# Designing a nanobody against ribosomal protein uS8

The target is small ribosomal subunit protein uS8 from Blochmanniella pennsylvanica.

Target sequence: MSMQDSIADMLTTIRNGQISKKEKVCTPSSAMKVAIVHVLVEEGFIQKYNIKDSIKPTLEVFLKYYQKRKPVIDIIKRISRPGLRIYKKRKELPQVMSGMGIIIISTSKGVITDNRARQLNVGGEIICYVS

Starting nanobody, numbered sequentially along the chain: EVQLVESGGGLVQPGRSLTLSCAASGFTVSDYRMGWYRQAPGKQRELVAAIIVVVIAFADSVKGRFTISRDNAKNSIYLQMNSLRPEDTALYYCAANEDSSPDDFEYWGQGTQVTVSS

The predicted pose of the binder on its target:
């Protein structure tokens, strides 16, 4: 059985879109993808997103650049994958240096940053690293 | 060209320690997903430890006994194996994958044999 990872596909689509200097990229919409992109907007990595409500809902992600040339996202990497799921308890959450980036975590309290997970005293599945 | 070269394997007594090294070339170890896998005779290859950006994961069977580290200056990763048991006997592989690849580890070393026997 092949292991498919639609979240990793979205992150790659975002990364490639920034390399090509695109205004927006599109990916099939899902609740998890929307939740991740919402965090990216709140954290200032992405400008905005839209969901086109159709037979096959599409998630439009509007990419963000400094001075319309340099991508705001420097690194965006998938951590937990279907072939290797990675869960961490609150006290085991990786410590990211201030200003270096964020970790997006799927928790019982929603899809949130590592800082928010510490505030809420929860752990979860380590979805991705963004800086 | 991506290459992974393992070293440090050998024959050791139960309860002893051993350090495996994996020297990488053709890429920077901090940019890739890196890990150690092992395969005992007649068994499937299994994950031992992985280091992915800032996240480290271990198989349950080795937690507390093994550690994994990365040395960017030597472009290498290491597996420190303490309190070795006969069931740790296996061919140990270094593995790597570019983050842009969504699937299994793509690059593998030739492996280094670890034998734990009295």
């Amino acid at each position: 059985m092949s292991m498919q990872d639609s979240i990793a596909d979205m992150l790659t689509t975002i990364r490639n879109g920034q390399i090509s200097k695109k205004e927006k990229v599109c990916t099939p919409s899902s609740a998890m993808k929307v939740a991740i992109v919402h965090v990216l907007v709140e954290e200032g990595f992405i400008q905005k997103y839209n969901i086109k409500d159709s037979i096959k809902p599409t998630l439009e992600v509007f990419l963000k650049y400094y001075q319309k040339r340099k991508p705001v996202i420097d690194i965006i990497k998938r951590i937990s994958r279907p072939g290797l799921r990675i869960y961490k308890k609150r006290k085991e959450l990786p410590q990211v240096m201030s200003g270096m980036g964020i970790i997006i975590i799927s928790t019982s309290k929603g899809v949130i940053t590592d800082n928010r997970a510490r505030q809420l005293n929860v752990g979860g599945e380590i979805i991705c690293y963004v800086s | 060209e991506v290459q992974l070269v393992e070293s440090g394997g050998g024959l050791v007594q139960p309860g002893r320690s051993l350090t495996l090294s994996c020297a990488a070339s053709g890429f920077t170890v901090s940019d890739y997903r890196m890990g150690w896998y092992r395969q005992a005779p007649g068994k499937q290859r299994e994950l031992v430890a992985a280091i992915i950006v800032v996240v480290i994961a271990f198989a349950d069977s080795v937690k507390g006994r093994f550690t994994i580290s990365r040395d960017n200056a030597k472009n290498s990763i290491y597996l420190q194996m303490n309190s070795l048991r006969p069931e740790d006997t296996a061919l140990y592989y270094c593995a790597a994958n570019e983050d842009s690849s969504p699937d299994d580890f793509e690059y593998w070393g030739q492996g280094t044999q670890v034998t734990v026997s009295s």

Every structure and binding outcome discussed here comes from computational prediction, and none has been measured.

## 1. Glu98Asp

What happens if Glu98Asp shortens an acidic side chain in the binder's CDR3 loop? Computed binding goes up. Neither residue keeps a stable contact with the target, so the effect is probably indirect. Next door, binder Asp99 gains a salt bridge to target Lys77, while binder Val53 loses its packing against target Ile79. This variant becomes the template, the best design so far, on which further changes are made.

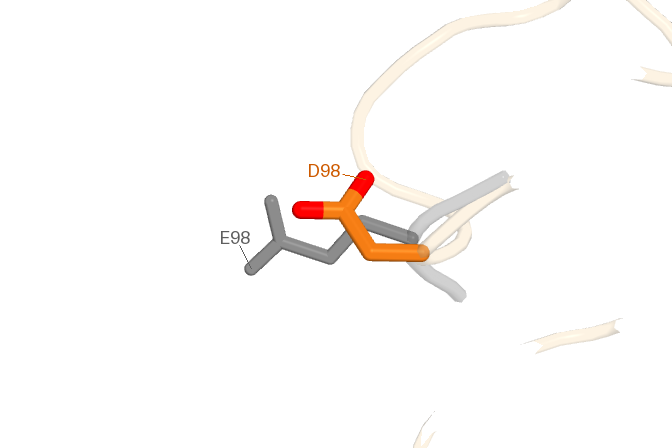
Glu98Asp, with the old side chain gray and the new one orange; target residues, blue in close-ups, are too distant to appear here. Here and below, any dashes link polar atoms that lie close in one sampled model; only those that persist from model to model count as bonds in the text.

## 2. Pro102Ser

How does CDR3 respond when Pro102Ser replaces a rigid residue with a more flexible one? The variant ranks lower, and the template stands. Serine preserves the backbone hydrogen bond to target Arg81, and binder Asp103 now packs against that arginine. However, binder Asp99 loses its salt bridge to target Lys77, and binder Asp104 leaves target Gly83. Proline may help position its neighbours in this version of the loop.

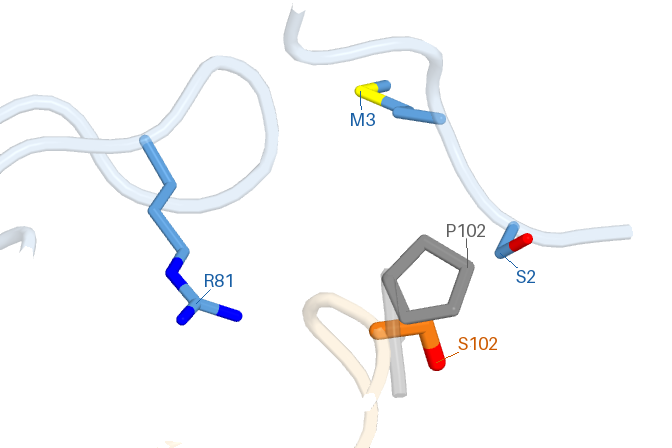
Pro102Ser beside target Ser2, Met3 and Arg81.

## 3. Val55Ile, Ile56Trp and Phe105Met

What comes of enlarging CDR2 with Val55Ile and Ile56Trp, alongside Phe105Met in CDR3? Predicted affinity is lower, so none is kept. Binder residue 55 still touches target Ile79 but trades Ile86 for Pro94 and Ile126. Tryptophan, for all its bulk, makes only the existing backbone hydrogen bond to target Lys88, and methionine loses phenylalanine's faint contact with target Leu84. Any of the three could be responsible.

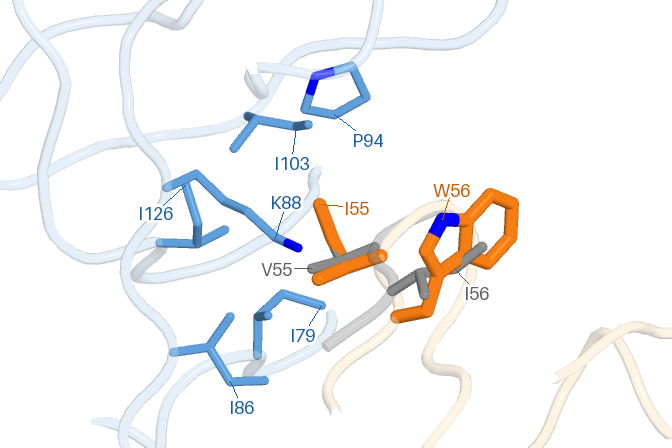
Val55Ile and Ile56Trp among target Ile79, Ile86, Lys88, Pro94, Ile103 and Ile126.

## 4. Asp99Thr

Suppose Asp99Thr takes a negative charge out of CDR3: what follows? Computed binding goes down sharply, and the template keeps aspartate. Binder Asp99 packs against target Lys77 and forms a salt bridge with it, a pairing that neutral threonine cannot supply. Lost charge attraction is a plausible cause, though the variant cannot be placed reliably enough to inspect its contacts.

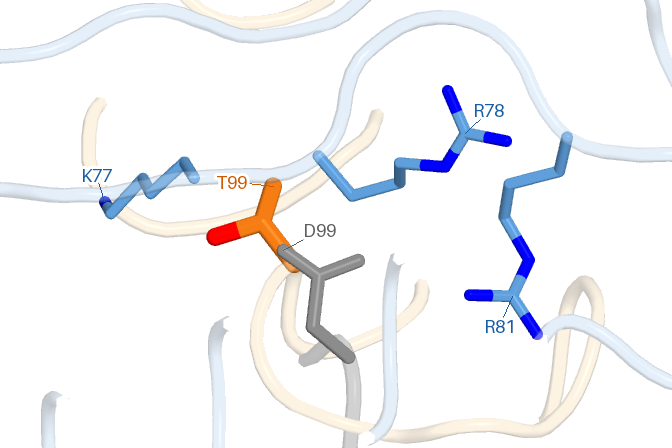
Asp99Thr with target Lys77, Arg78 and Arg81.

## 5. Val54Pro

What does a proline do in CDR2, as Val54Pro? It is predicted to impair binding and is set aside. Proline rests against target Tyr129 as valine does, but contacts shift elsewhere. Binder Val53 and Ser100 gain backbone hydrogen bonds to target Lys77 and Arg15, respectively. Meanwhile, binder Asp31 loses its bond to that lysine, and binder Arg33 releases the target backbone at Arg78 and Ile79. Proline's constrained backbone may alter how the nanobody sits.

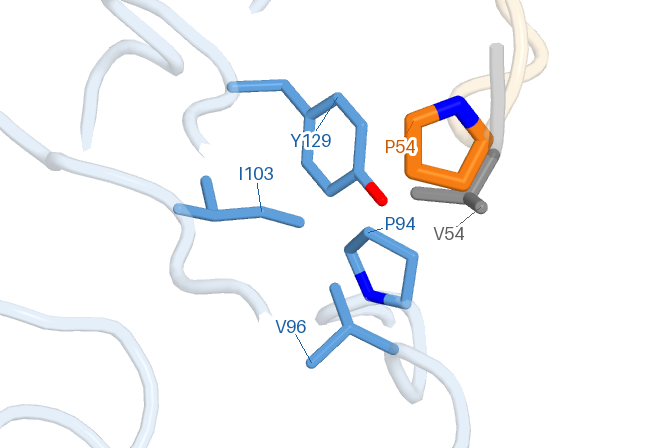
Val54Pro near target Pro94, Val96, Ile103 and Tyr129.

## 6. Val54Met, Pro102Ser and Asp104Glu

And if Val54Met in CDR2 comes with Pro102Ser and Asp104Glu in CDR3? This variant ranks higher and becomes the template. Methionine, long and flexible, keeps the contact with target Tyr129 and also reaches Pro94 and Ile103, while binder Val53 regains target Ile79.

CDR3 gives up some contact: binder residues 101 and 102 lose their backbone hydrogen bonds to target Arg81, and residue 104 leaves target Gly83. Fuller hydrophobic packing by methionine is an appealing explanation, but no variant isolates it.

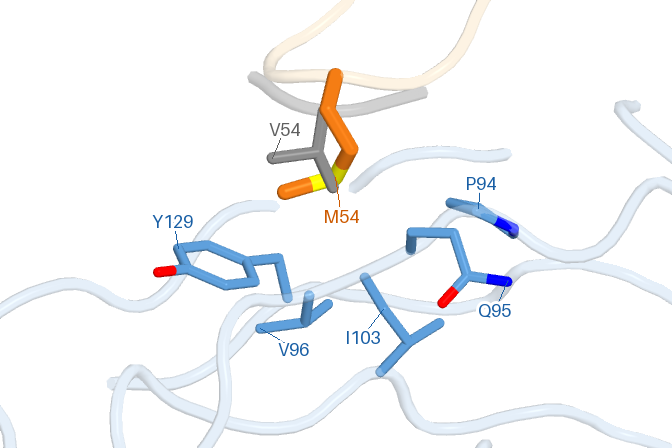
Val54Met with target Pro94, Gln95, Val96, Ile103 and Tyr129.

## 7. Asp31Leu, Arg33Phe, Ala50Val and Asp99Asn

How does the binder fare with Asp31Leu and Arg33Phe in CDR1, Ala50Val in CDR2 and Asp99Asn in CDR3? Predicted affinity is far lower, and the template stays. Leucine retains the backbone hydrogen bond to target Lys77, and valine settles against target Leu84. Phenylalanine lies against target Lys77 and Arg81 but cannot make arginine's hydrogen bonds to the backbone of Arg78 and Ile79.

Asparagine bonds to the backbone of target Arg78 but forfeits the salt bridge that binder Asp99 makes, in this template, with target Arg81. Binder Val53 also loses packing. The missing polar interactions are likely contributors, although the four effects cannot be separated.

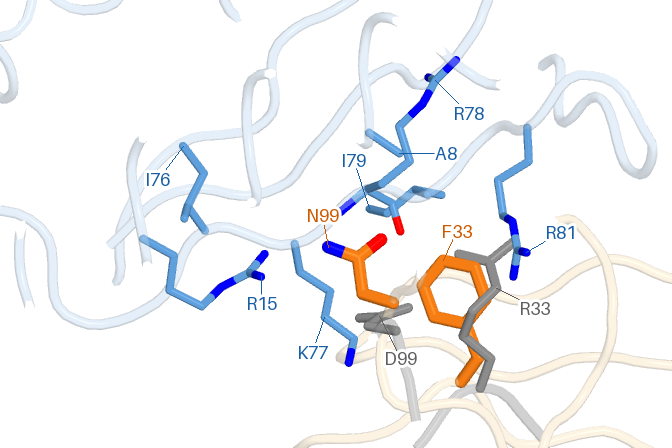
Asp99Asn and Arg33Phe amid target residues including Arg15, Lys77, Arg78, Ile79 and Arg81.

## 8. Ile56Thr, Ala57Lys, Ser101Ala and Glu106Gln

What about Ile56Thr and Ala57Lys in CDR2, together with Ser101Ala and Glu106Gln in CDR3? The set is predicted to improve binding, and all four enter the template. Where alanine touches only target Ile86, lysine's long chain also lies against Leu84, and it hydrogen bonds to the backbone of Arg85. Threonine keeps the backbone bond to target Lys88.

Binder residue 101 still only grazes target Arg81, residue 106 has no lasting contact, and binder Asp103 gains a hydrogen bond to the backbone of target Gly83. Lysine makes the most visible difference, but the credit belongs to the group.

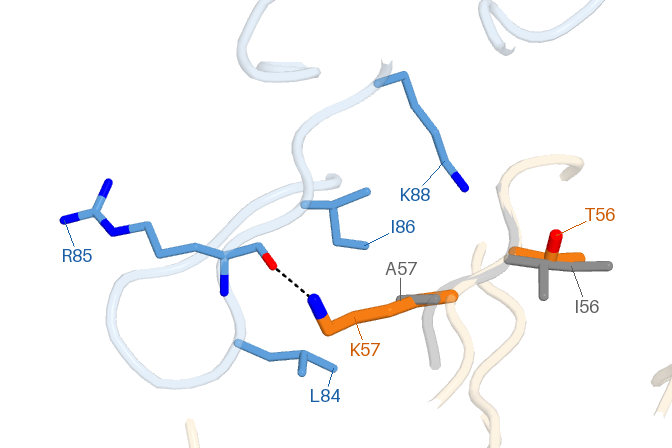
Ala57Lys and Ile56Thr alongside target Leu84, Arg85, Ile86 and Lys88.

## 9. Ile52Leu

What is the effect of swapping one isomer for another in CDR2, with Ile52Leu? The variant ranks far lower and is dropped. Binder Ile52 packs against target Ile79, whereas the leucine variant has no dependable modelled position on the target. Since size and hydrophobicity hardly differ, the site probably depends on shape, with isoleucine branching closer to the backbone.

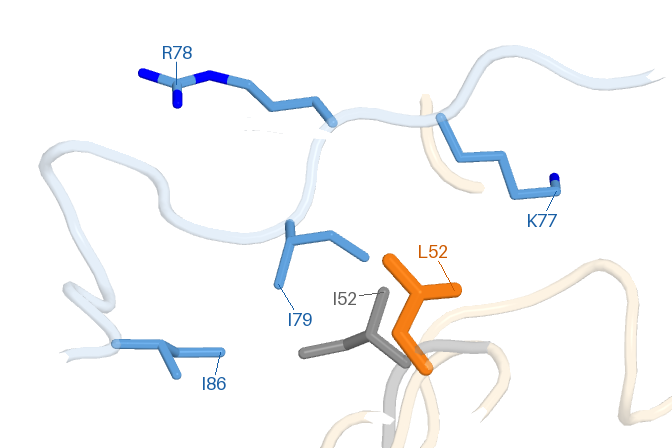
Ile52Leu facing target Lys77, Arg78, Ile79 and Ile86.

## 10. Asn97Gly

What if Asn97Gly removes a side chain near the start of CDR3? Predicted affinity is higher, and glycine joins the template. Neither residue engages the target steadily, but binder Phe105 now packs against target Leu84. Glycine may give the loop room or freedom to settle differently. In the resulting model, binder Asp99 forms salt bridges with both Arg15 and Arg81 of the target.

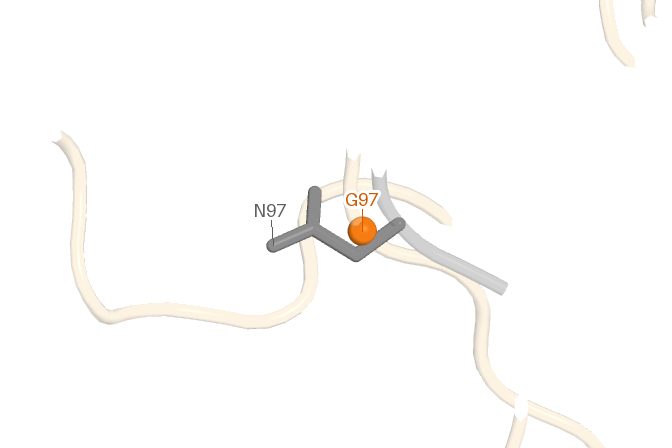
Asn97Gly, with no target residue near enough to be drawn.

## 11. Asp99Met, Ser100Thr, Ala101Tyr and Asp103Phe

How does a bulkier, less charged CDR3 perform, with Asp99Met, Ser100Thr, Ala101Tyr and Asp103Phe? Computed binding goes down steeply, leaving the template in place. No trustworthy complex emerges, so only the old contacts offer clues.

Besides its salt bridges, binder Asp99 touches target Thr12, Lys77 and Arg78. Binder Ser100 bonds through its backbone to target Arg81, Ala101 fits against target Asp5 and Asp9, and Asp103 meets target Met3, Pro82 and Gly83. The changes plausibly crowd this closely fitted loop while removing its attraction to the arginines.

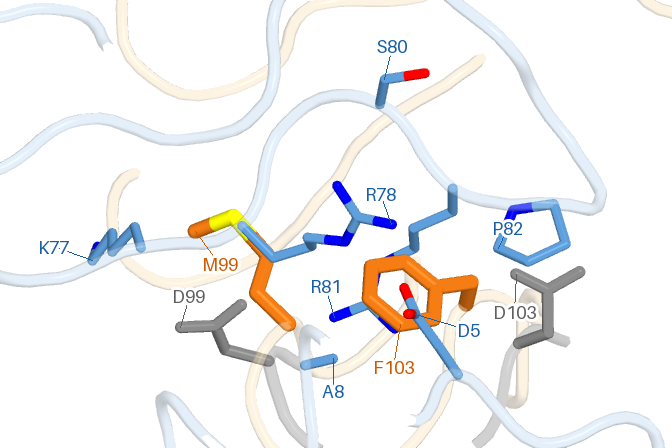
Asp103Phe and Asp99Met laid onto the template's pose, near target Asp5, Lys77, Arg78, Arg81 and Pro82.

## 12. Asp103Pro

Where does the single CDR3 change Asp103Pro leave the design? It ranks far lower and is not carried forward. Aspartate packs against target Met3 and Pro82 and hydrogen bonds to the backbone of Gly83, despite lying near the like charge of target Asp5. Proline would remove that repulsion, but it lacks a polar side chain and restricts the backbone. Those costs may dominate, though the variant's placement is too uncertain to tell.

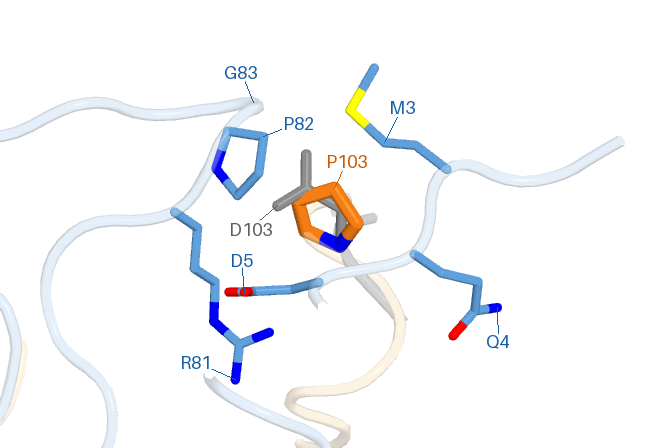
Asp103Pro laid onto the template's pose, with target Met3, Gln4, Asp5, Arg81, Pro82 and Gly83.

## 13. Ser100Thr, Ala101Ser and Ser102Pro

What do Ser100Thr, Ala101Ser and Ser102Pro do to the middle of CDR3? Together they are predicted to impair binding, so the template is unchanged. Binder residues 100 and 102 lose their backbone hydrogen bonds to target Arg81, while residue 101 picks one up and proline touches target Ser2. Binder Leu47, in the framework, and Phe105 both lose target Leu84, suggesting that the disturbance spreads beyond the altered residues.

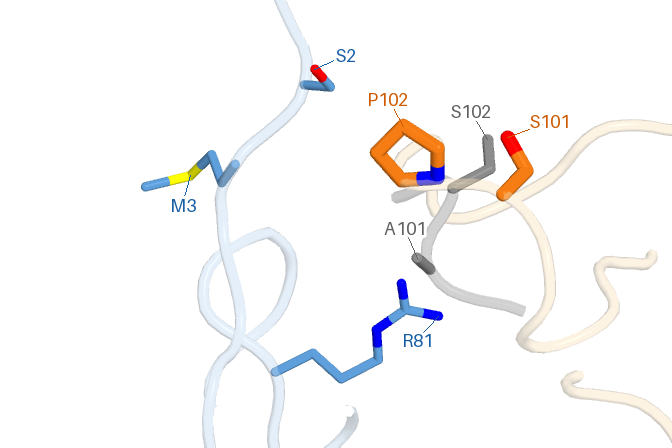
Ala101Ser and Ser102Pro near target Ser2, Met3 and Arg81, with the old binder laid onto the new pose.

## 14. Lys57Glu

What follows when Lys57Glu reverses a charge in CDR2? Predicted affinity is about the same, and the template retains lysine. Glutamate keeps the packing against target Ile86 and gains a salt bridge to Lys88, but gives up Leu84 and the backbone of Arg85. Binder Phe105 also loses target Leu84. The gains and losses appear to balance, with either charge finding a partner.

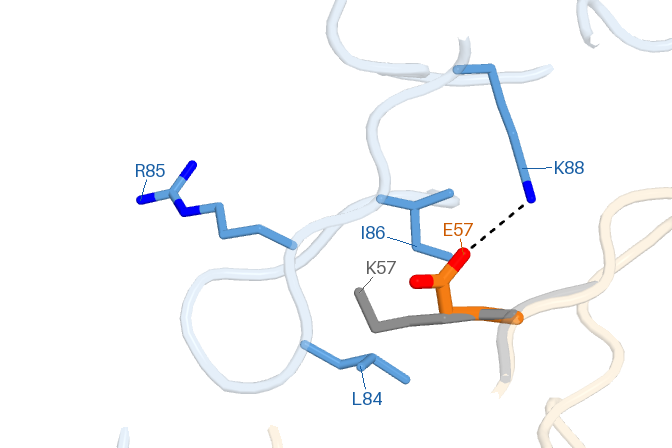
Lys57Glu beside target Leu84, Arg85, Ile86 and Lys88.

## 15. Ser102Pro

How does Ser102Pro fare alone, restoring the original CDR3 proline? Computed binding goes down, so serine stays. Its backbone hydrogen bond to target Arg81 gives way to a glancing contact, and binder Ser100 loses its bond too, as binder Asp99 and Ala101 bond to that arginine instead. Proline ranks above serine in the comparison of variant 2, so the preference seems to depend on the surrounding sequence.

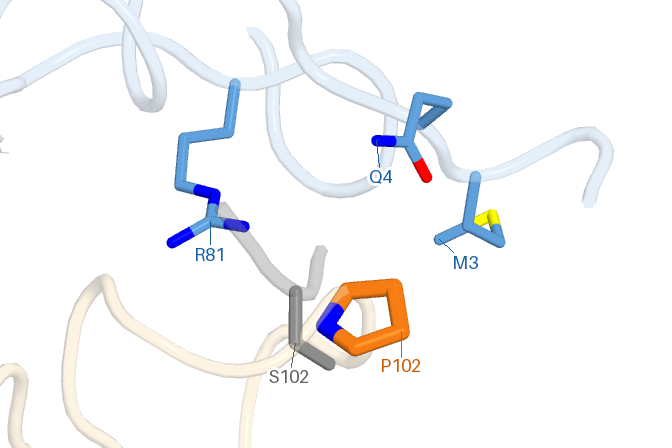
Ser102Pro with target Met3, Gln4 and Arg81.

## 16. Asp103Phe

What does the aromatic ring of Asp103Phe do on its own in CDR3? Predicted affinity is much lower, and the change is discarded. The variant yields no reliable bound arrangement. Phenylalanine cannot reproduce aspartate's hydrogen bond to the backbone of target Gly83 and may fit poorly beside Met3 and Pro82. With proline also faring badly, the common thread is plausibly the loss of a small polar side chain.

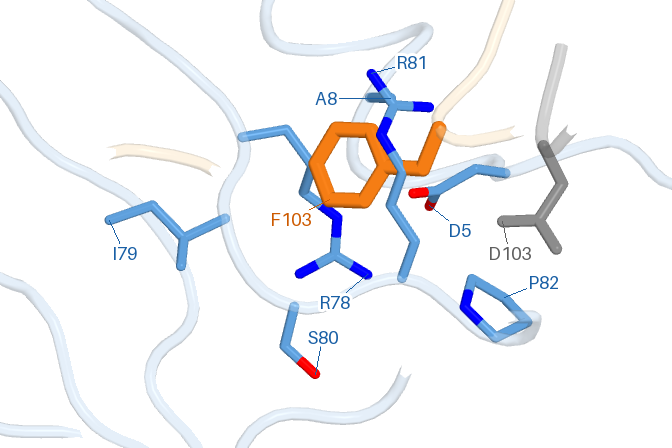
Asp103Phe laid onto the template's pose, among target residues including Asp5, Ala8, Ser80, Arg81 and Pro82.

## 17. Asp31Glu

What happens when Asp31Glu lengthens an acidic side chain in CDR1? Computed binding holds about level, and the template keeps aspartate. A faint contact with target Lys77 becomes a backbone hydrogen bond. That bond does not use the longer side chain and apparently adds little.

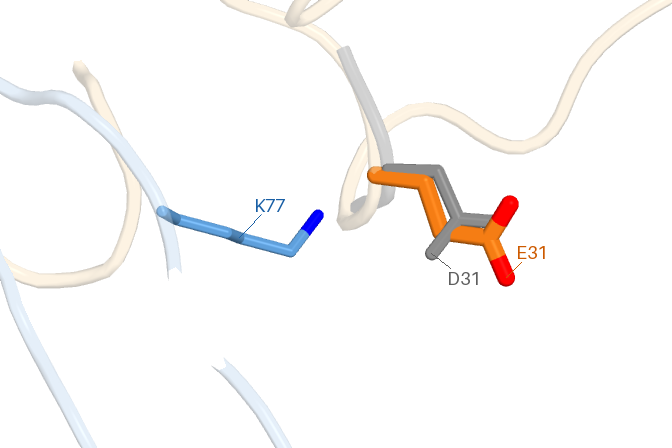
Asp31Glu next to target Lys77.

## The resulting design

The best design overall is variant 10, which ranks far higher than the start and has a confidently predicted interface. It carries Val54Met, Ile56Thr, Ala57Lys, Asn97Gly, Glu98Asp, Ser101Ala, Pro102Ser, Asp104Glu and Glu106Gln.

Final sequence: EVQLVESGGGLVQPGRSLTLSCAASGFTVSDYRMGWYRQAPGKQRELVAAIIVMVTKFADSVKGRFTISRDNAKNSIYLQMNSLRPEDTALYYCAAGDDSASDEFQYWGQGTQVTVSS

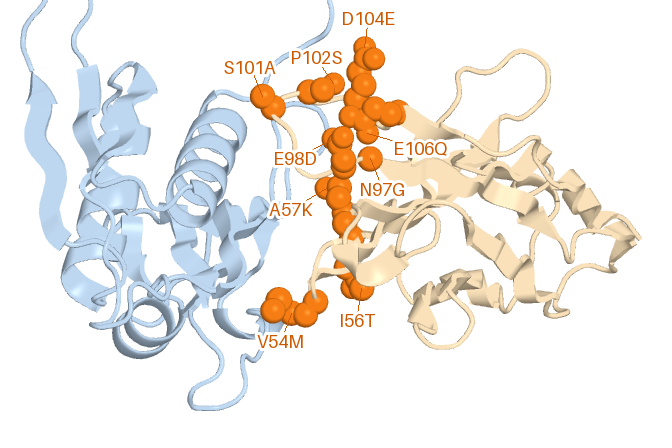
The whole final complex, with the target pale blue, the binder pale orange and side chains that differ from the start as orange spheres.

## What this target wants from a binder

The predictions favor a hydrophobic CDR2 of the proper shape: binder Ile52 against target Ile79, with Val53, Met54 and Val55 covering the patch around target Ile86, Pro94, Ile103 and Tyr129. Binder position 56 bonds through its backbone, while position 57 accepts either lysine or glutamate. Binder Leu47 and Phe105 add nonpolar packing against target Leu84.

In CDR3, they favor aspartate at 99, facing target Arg15 and Arg81, and at 103, bonding to the backbone of target Gly83. Between these, the binder's small Ser100, Ala101 and Ser102 offer backbone hydrogen bonds. Its Gly97 and Asp98 help without steady target contact, probably by shaping the loop.

The predictions argue most strongly against replacing binder Asp99 or Asp103, or substituting leucine at 52. They also disfavor proline at 54 and, in the final loop, at 102, and every variant that introduces a new aromatic side chain ranks lower.